Biochemist: The site features a loop tryptophan that several nanobody side chains gather around. It belongs to the target, a bacterial DUF3795 domain-containing protein.

Target sequence: MDTGWLAACGLDCGPCEIRLAPADEVAARVVVDWFRSQGWLAEGEGMAQVLDRKMYCTGCLGSRETHWSADCWILTCCVDQRGHDNCAQCERFPCPRLVDWARQNEGYGAALARLQRLHAGSGMPPA

Starting nanobody: EVQLVESGGGLVQPGGSLRLSCTASGMDLDDALMGWYRQAPGNQRELAATIFSGGRTLYADSVKGRFTISRDKNTVYLQMNSLKPEDTAVYYCHLLTIFSVPHYTHYWGQGTQVTVSS

Predicted starting complex, target first:
């Protein structure tokens, strides 16, 4: 797992098509087809409109103008307020709010588990 | 469990206005998209408006300049002005959570009827 595209919450954004679309033709087709199916792009619109409208993601360490979930509380707490790259770097990890968030679905649970593995490998004592 | 509760539909004359609201409960929604879709009799459900996390908005061409979507925490609003008979439809509140494409979850309200007729 490449920590360079790890989200603050532990999601693996390496293979995320929303992040890849500006630079990868295959991901761009996936995103354009999906956005058209949602009605977010018209039939004749494509990646030019995605780029112009900033409908892509540059990750949790990038600009909030190009973030898929710019209002995310994990992003705000972890990156903006505490200056960490991800929650595994927090001395309070795993905080009760993050644990509760992770229970909302299987993907968020996998994200927390990923952070738990990083935290254990860092040599930091458990919280 | 996520629950979406719509209100504000009704009967209105052409040129009139309505404001729809939808309150979401059952999860932490800061990272979710919210929006409105509509379905007229005999037609497919279509987008009216979406508001993304961070406040960015997107509208169907048929409603641009007449409809305004806005959000206050877990409540999304659709202000509908200059209503036309073609706007007659059931309007559905929509919530989307995503952790990667194509891994996303849709939640839908039960719908509220908007009727534009003289």
């Amino acid at each position: 797992m490449d920590t360079g595209w790890l989200a603050a919450c532990g999601l693996d954004c390496g293979p995320c098509e929303i992040r890849l679309a500006p630079a990868d033709e295959v991901a761009a087709r996936v995103v354009v087809d999906w956005f058209r199916s949602q009605g977010w792009l018209a039939e004749g619109e494509g990646m030019a409109q995605v780029l112009d409208r900033k409908m892509y993601c540059t990750g949790c360490l990038g600009s909030r103008e190009t973030h898929w979930s710019a209002d995310c509380w994990i992003l705000t707490c972890c990156v903006d307020q505490r200056g960490h790259d991800n929650c595994a770097q927090c001395e309070r990890f795993p905080c009760p709010r993050l644990v509760d968030w992770a229970r909302q679905n299987e993907g968020y649970g996998a994200a927390l588990a990923r952070l738990q593995r990083l935290h254990a490998g860092s040599g930091m004592p458990p919280a | 469990e996520v629950q979406l509760v719509e209100s504000g539909g009704g009967l209105v004359q052409p040129g009139g206005s309505l404001r729809l609201s939808c309150t979401a409960s059952g999860m932490d929604l800061d990272d979710a998209l919210m929006g409105w879709y509509r379905q007229a009799p005999g037609n497919q459900r279509e987008l009216a408006a979406t508001i993304f996390s961070g406040g960015r908005t997107l509208y169907a061409d048929s409603v641009k300049g007449r409809f305004t979507i806005s959000r206050d925490k877990n409540t999304v609003y659709l202000q509908m002005n200059s209503l036309k008979p073609e706007d007659t439809a059931v309007y559905y509140c929509h919530l989307l959570t995503i952790f990667s494409v194509p891994h996303y979850t849709h939640y839908w309200g039960q719908g509220t009827q908007v009727t534009v007729s003289s």

Numbering is sequential along each chain, not an antibody scheme. How does the nanobody sit?

Structural biologist: That tryptophan is the target's Trp40. CDR2 lies against it and Trp68, CDR1 reaches the stretch from Ser69 to Trp73, and CDR3 meets Trp34 and Tyr108. Structures and binding effects alike are computed by a model, not measured.

Biochemist: Take L33W+S53I. The binder's Leu33 packs against target Trp40 and Trp68, while its Ser53 touches Ser69 and hydrogen-bonds to the backbone of Ala70 and Asp71.

Structural biologist: Predicted affinity falls sharply, and no reliable pose emerges. Isoleucine lacks serine's hydroxyl and both replacements add bulk, but either could be responsible.

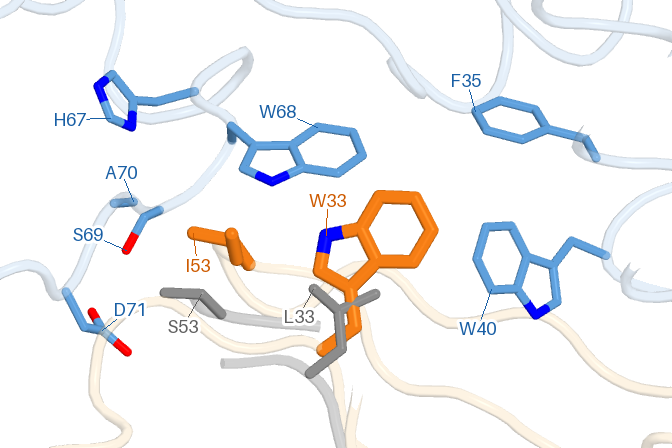
S53I and L33W near target Trp40, Trp68 and Asp71, with old side chains gray, new ones orange and target residues blue. These views use one predicted model apiece and draw its polar contacts as dashes; the description keeps to bonds found in a majority of the models.

Biochemist: What about D28H+D30R+V101N? Binder Asp28 hydrogen-bonds to target Trp73 and forms a salt bridge with Arg97. Asp30 grazes that patch, and Val101 contacts Glu17, Ile18 and Trp34.

Structural biologist: This candidate is predicted to destabilize the complex severely. Its placement is uncertain, though removing acids and adding a positive charge near the target's Arg97 is plausibly unfavorable.

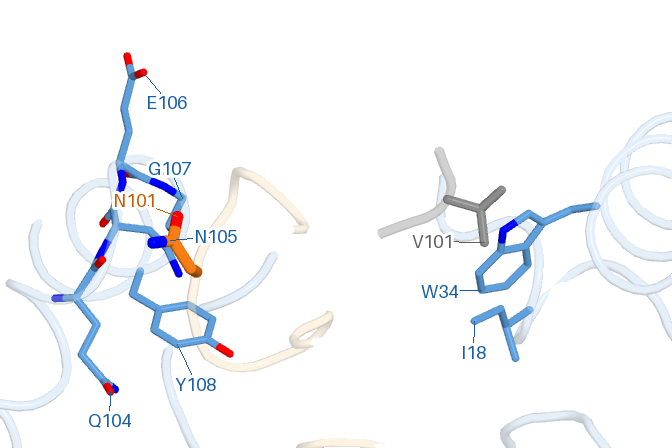
V101N, laid onto the earlier pose, near target Ile18 and Trp34.

Biochemist: And T97D alone? The binder's Thr97, in CDR3, has no consistent target contact.

Structural biologist: It is predicted to be strongly deleterious, with no dependable pose. The contacts don't explain it; perhaps a carboxylate disturbs the loop or is costly to bury.

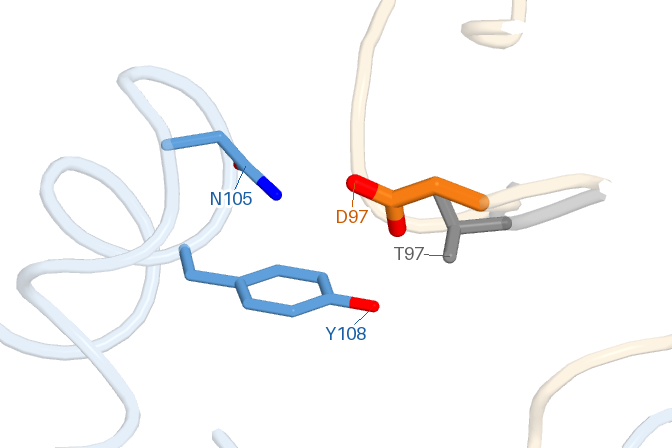
T97D, laid onto the earlier pose, near target Asn105 and Tyr108.

Biochemist: In L29V+D30S+H103Y, binder Leu29 and His103 have no stable partners, and Asp30 only brushes target Asp71, Cys72, Trp73 and Arg97.

Structural biologist: The candidate is predicted to bind more tightly and becomes the parent sequence. Ser30 hydrogen-bonds to the target's Trp73 backbone, while Val29 and Tyr103 make no regular contact. Elsewhere, hydrogen bonds to target Ala70 and Trp34 and packing on Asn105 disappear. A neutral hydroxyl may suit the neighborhood of Asp71 better than an acid, but its contribution isn't isolated.

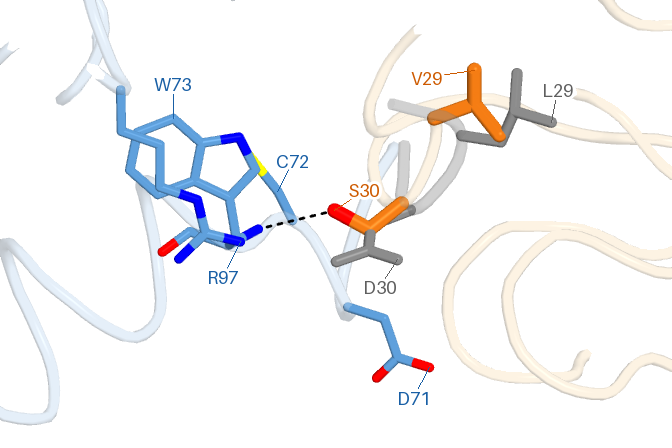
D30S and L29V near target Asp71, Cys72, Trp73 and Arg97.

Biochemist: How does D31Y+Y104W fare? Binder Asp31 hydrogen-bonds to target Trp101 and Tyr108, bonds through its backbone to Ser69, and packs on Cys72. Binder Tyr104 rests on Trp34.

Structural biologist: It is far inferior by the score and cannot be placed confidently. A large ring may not fit where the short carboxylate accepts hydrogen bonds, though the bulkier residue at 104 could also matter.

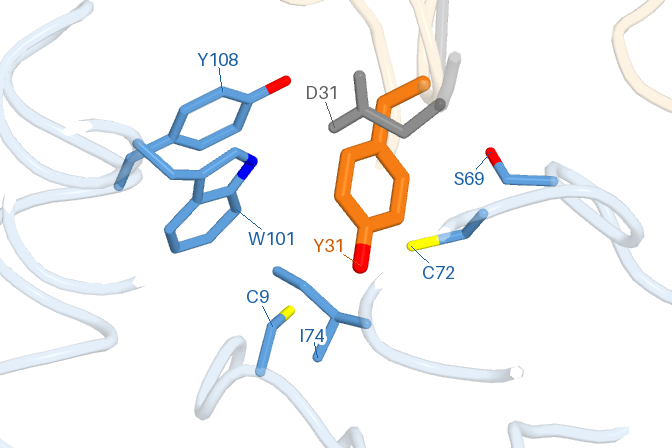
D31Y near target Ser69, Cys72, Trp101 and Tyr108.

Biochemist: Consider L33R+T97R+F99L. In the parent sequence, Leu33 contacts target Trp40, Thr97 skims Asn105 and Tyr108, and Phe99 lies against Leu11 and Tyr108.

Structural biologist: Predicted affinity drops steeply, without a trustworthy pose. Putting charge into a hydrophobic contact and removing an aromatic ring are both possible causes.

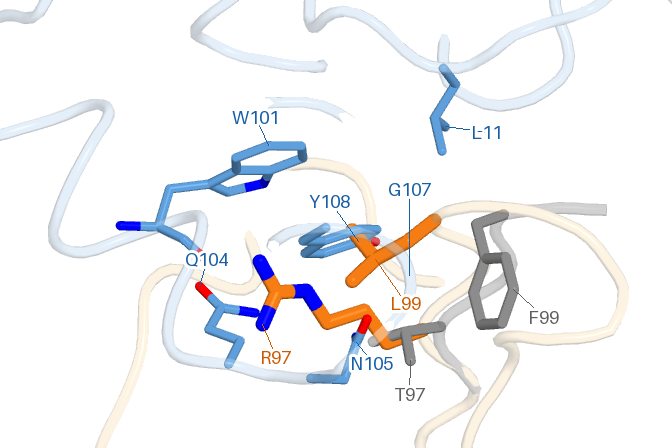
F99L and T97R, laid onto the earlier pose, near target Leu11, Asn105 and Tyr108.

Biochemist: L33W+T97M+H106N changes those same binder residues at 33 and 97, plus His106, which just reaches target Gln38.

Structural biologist: It is predicted to bind much more weakly. Yet the binder's Trp33 packs on target Trp40 and Trp68 and hydrogen-bonds to the Trp68 backbone, and packing on Gln38 and Asn105 appears elsewhere. Met97 and Asn106 remain peripheral. These added contacts don't account for the loss.

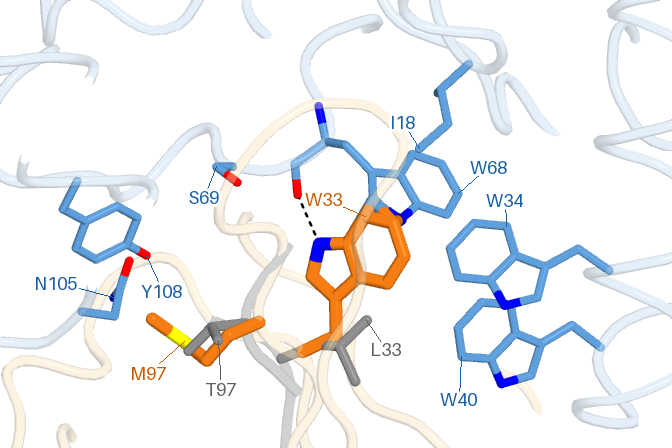
L33W and T97M near target Trp40, Trp68 and Tyr108.

Biochemist: What of R56P+L96F+Y104F? The binder's Arg56 hydrogen-bonds to the target's Lys54 backbone, its Leu96 meets Trp40, and its Tyr104 meets Trp34.

Structural biologist: A large destabilization is predicted, and the pose is unresolved. Proline cannot donate that hydrogen bond and may distort CDR2, but the two phenylalanines remain suspects.

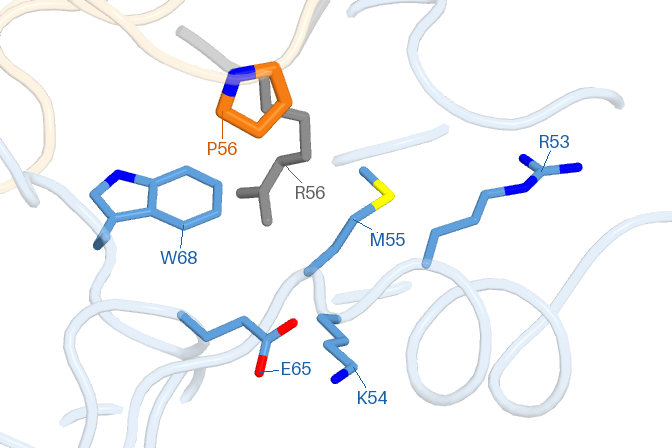
R56P, laid onto the earlier pose, near target Arg53, Lys54 and Glu65.

Biochemist: I98L+F99I+V101P alters CDR3, where Ile98 packs on target Trp34 and Trp68, Phe99 on Leu11 and Tyr108, and Val101 on Ile18 and Trp34.

Structural biologist: The combination is predicted to be highly deleterious. Leu98 makes only glancing contacts, Ile99 has no lasting partner, and Pro101 keeps just Trp34. Binder Ser53 regains its bond to target Ala70, but the thinner hydrophobic packing probably outweighs that.

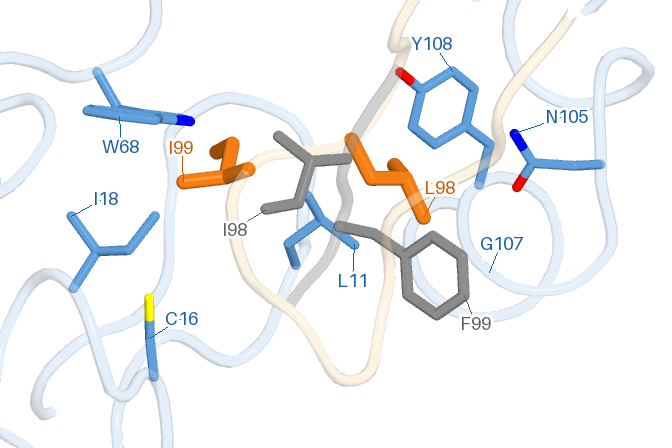
I98L and F99I near target Leu11, Trp68 and Tyr108.

Biochemist: Take S53Y by itself. Binder Ser53 touches target Ser69 and hydrogen-bonds to the Asp71 backbone.

Structural biologist: Predicted affinity falls a long way. Tyr53 packs on target Trp68 and Ser69, but the hydrogen bond vanishes, and neighboring Phe52 loses Trp68. The position seems to need a small polar side chain close to the target's backbone.

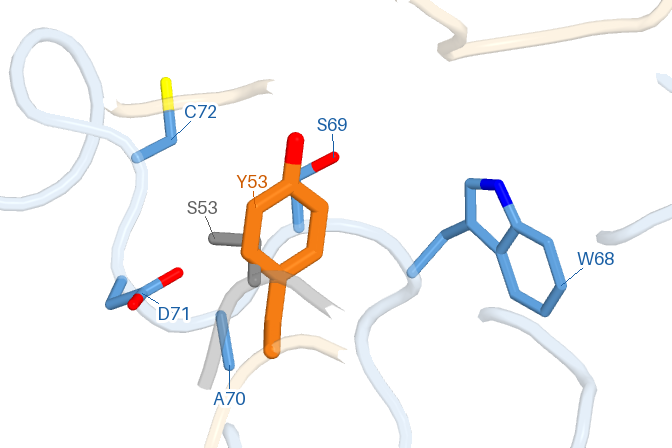
S53Y near target Trp68, Ser69 and Asp71.

Biochemist: And R56M+V101A+T105S? Binder Arg56 bonds to the target's Lys54 backbone, Val101 touches Ile18 and Trp34, and Thr105 grazes Asn105.

Structural biologist: By the score it is greatly inferior, with no credible pose. Methionine lacks arginine's hydrogen-bond donors and alanine offers less packing surface, so either might contribute.

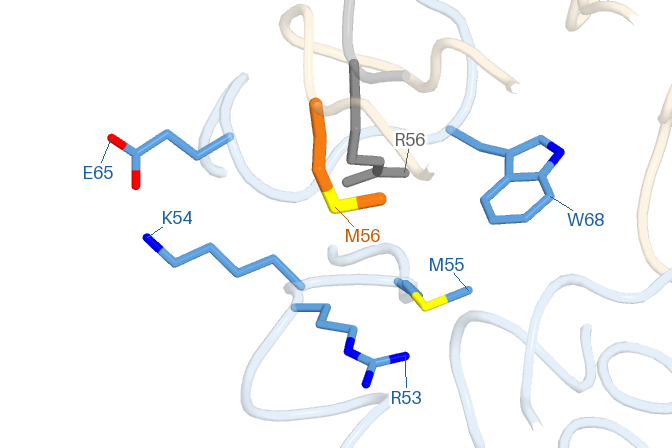
R56M near target Arg53, Lys54 and Glu65.

Biochemist: What happens with D31E+Y104F? Binder Asp31 engages target Ser69, Cys72, Trp101 and Tyr108, and binder Tyr104 leans on Trp34.

Structural biologist: Much weaker binding is predicted, and the model finds no convincing arrangement. Glutamate keeps the charge, so side-chain length may matter at 31. However, the lost hydroxyl at 104 could be responsible instead.

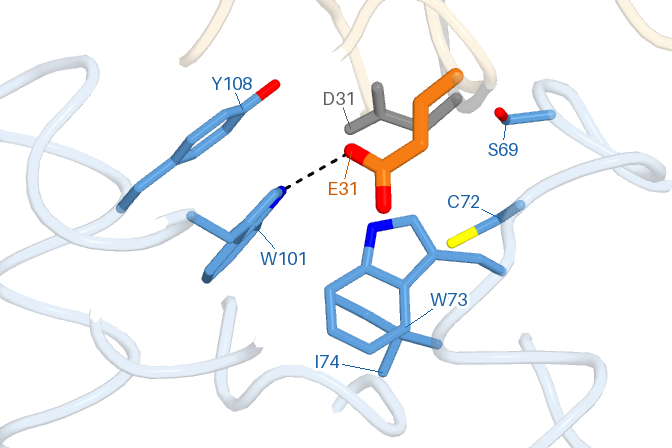
D31E near target Ser69, Cys72, Trp101 and Tyr108.

Biochemist: Now L58V. The binder's Leu58, in CDR2, packs against target Trp40.

Structural biologist: This substitution is predicted to stabilize the complex and joins the parent sequence. Val58 still packs on Trp40, so the contacts offer no clear explanation. The shorter, branched side chain may fit more comfortably or favor the local strand conformation.

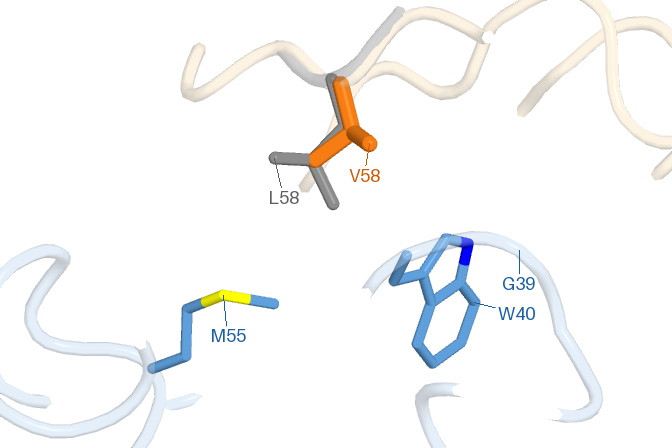
L58V near target Gly39, Trp40 and Met55.

Biochemist: How about L96F+Y103D? In the updated parent sequence, Leu96 contacts target Trp34 and Trp40, and Tyr103 now packs on Leu11 and Gly107.

Structural biologist: Predicted affinity falls. Phe96 keeps both tryptophans and binder Leu33 gains Trp68, but Asp103 holds no steady contact. Losing the tyrosine's packing is a plausible cause, although the substitutions aren't separated.

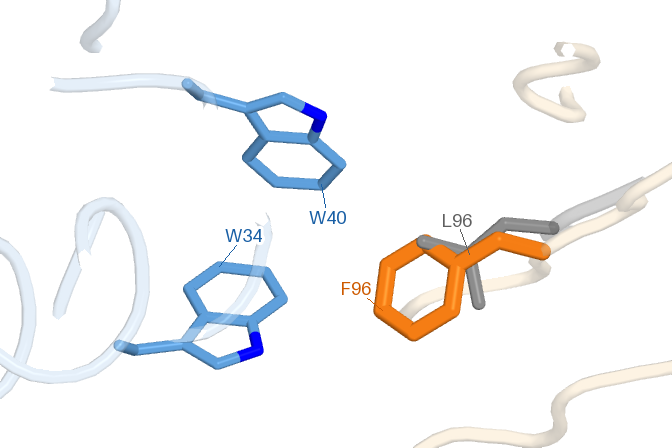
L96F near target Trp34 and Trp40.

Biochemist: In G54A+I98T, binder Gly54 makes a backbone hydrogen bond to target Asp71. Ile98 makes one to Tyr108 and also packs against it.

Structural biologist: The pair is predicted to destabilize the complex greatly. Ala54 loses its bond, and binder Arg56 loses its own to target Lys54. Thr98 keeps the backbone bond but not the packing. A methyl group may upset the CDR2 turn, and threonine may be too polar for its aromatic neighbor.

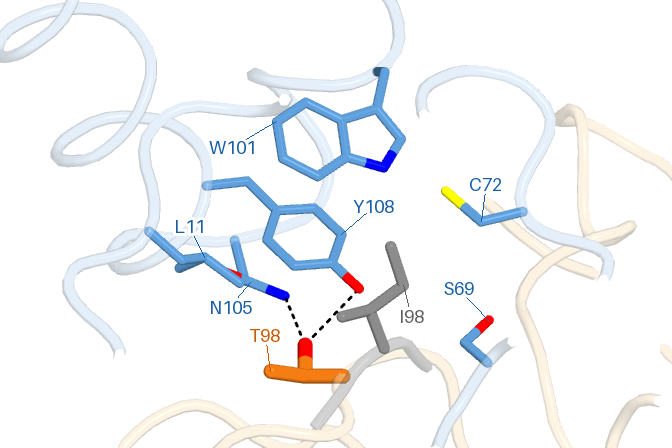
I98T near target Leu11, Trp101 and Tyr108.

Biochemist: What about T97K+I98L? Binder Thr97 sits lightly against target Asn105 and Tyr108, and Ile98 has its packing and backbone bond with Tyr108.

Structural biologist: It is predicted to be beneficial, and both substitutions are kept. Lys97 hydrogen-bonds to target Gln104 and lies along Tyr108, while Leu98 trades Tyr108 for Trp68. Lysine's long stem and terminal amine seem to suit a ring with an amide nearby. Leu98 also appears in an earlier, unfavorable candidate, so its effect may depend on its neighbors.

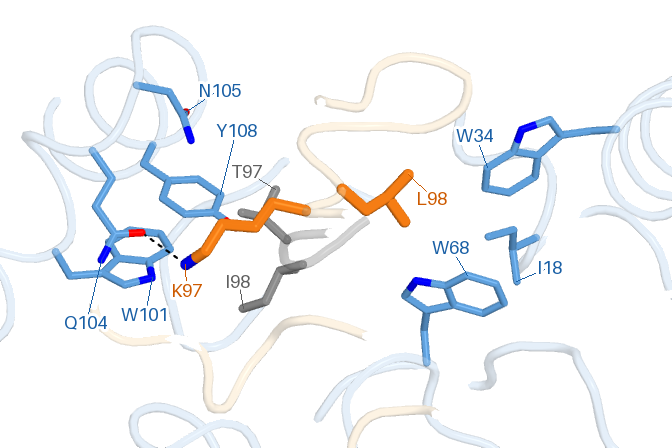
I98L and T97K near target Trp68, Gln104 and Tyr108.

Biochemist: Which design is best overall?

Structural biologist: The one carrying L29V+D30S+L58V+T97K+I98L+H103Y. It is far superior to the starting nanobody by the score, and its predicted interface is confident.

Final sequence: EVQLVESGGGLVQPGGSLRLSCTASGMDVSDALMGWYRQAPGNQRELAATIFSGGRTVYADSVKGRFTISRDKNTVYLQMNSLKPEDTAVYYCHLLKLFSVPYYTHYWGQGTQVTVSS

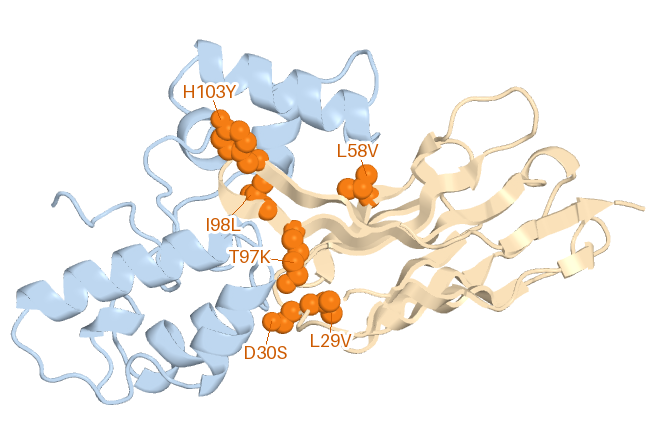
The final complex, with the target pale blue, the binder pale orange and side chains that differ from the start as orange spheres.

Biochemist: So what does this target want from a binder?

Structural biologist: The predictions favor hydrophobic cover for its tryptophans: binder Leu33, Phe52 and Val58 on Trp40, Leu33, Phe52 and Leu98 on Trp68, and Tyr104 on Trp34. Along the target's stretch from Ser69 to Trp73, they favor small residues that hydrogen-bond at close range, namely Ser30, Asp31, Ser53 and Gly54, with Asp31 also reaching target Trp101 and Tyr108. Charged side chains have specific partners: binder Asp28 pairs with target Arg97, binder Arg56 bonds to the backbone of Arg53, Lys54 and Glu65, and binder Lys97 reaches Gln104.

The clearest things to avoid are a bulky ring at binder position 53 and aspartate at 97, each predicted to be strongly deleterious alone. Enlarging 31, 33 or 54, replacing Arg56 or Tyr104, and stripping hydrophobic surface from CDR3 also look unfavorable, though that evidence comes only from combined substitutions.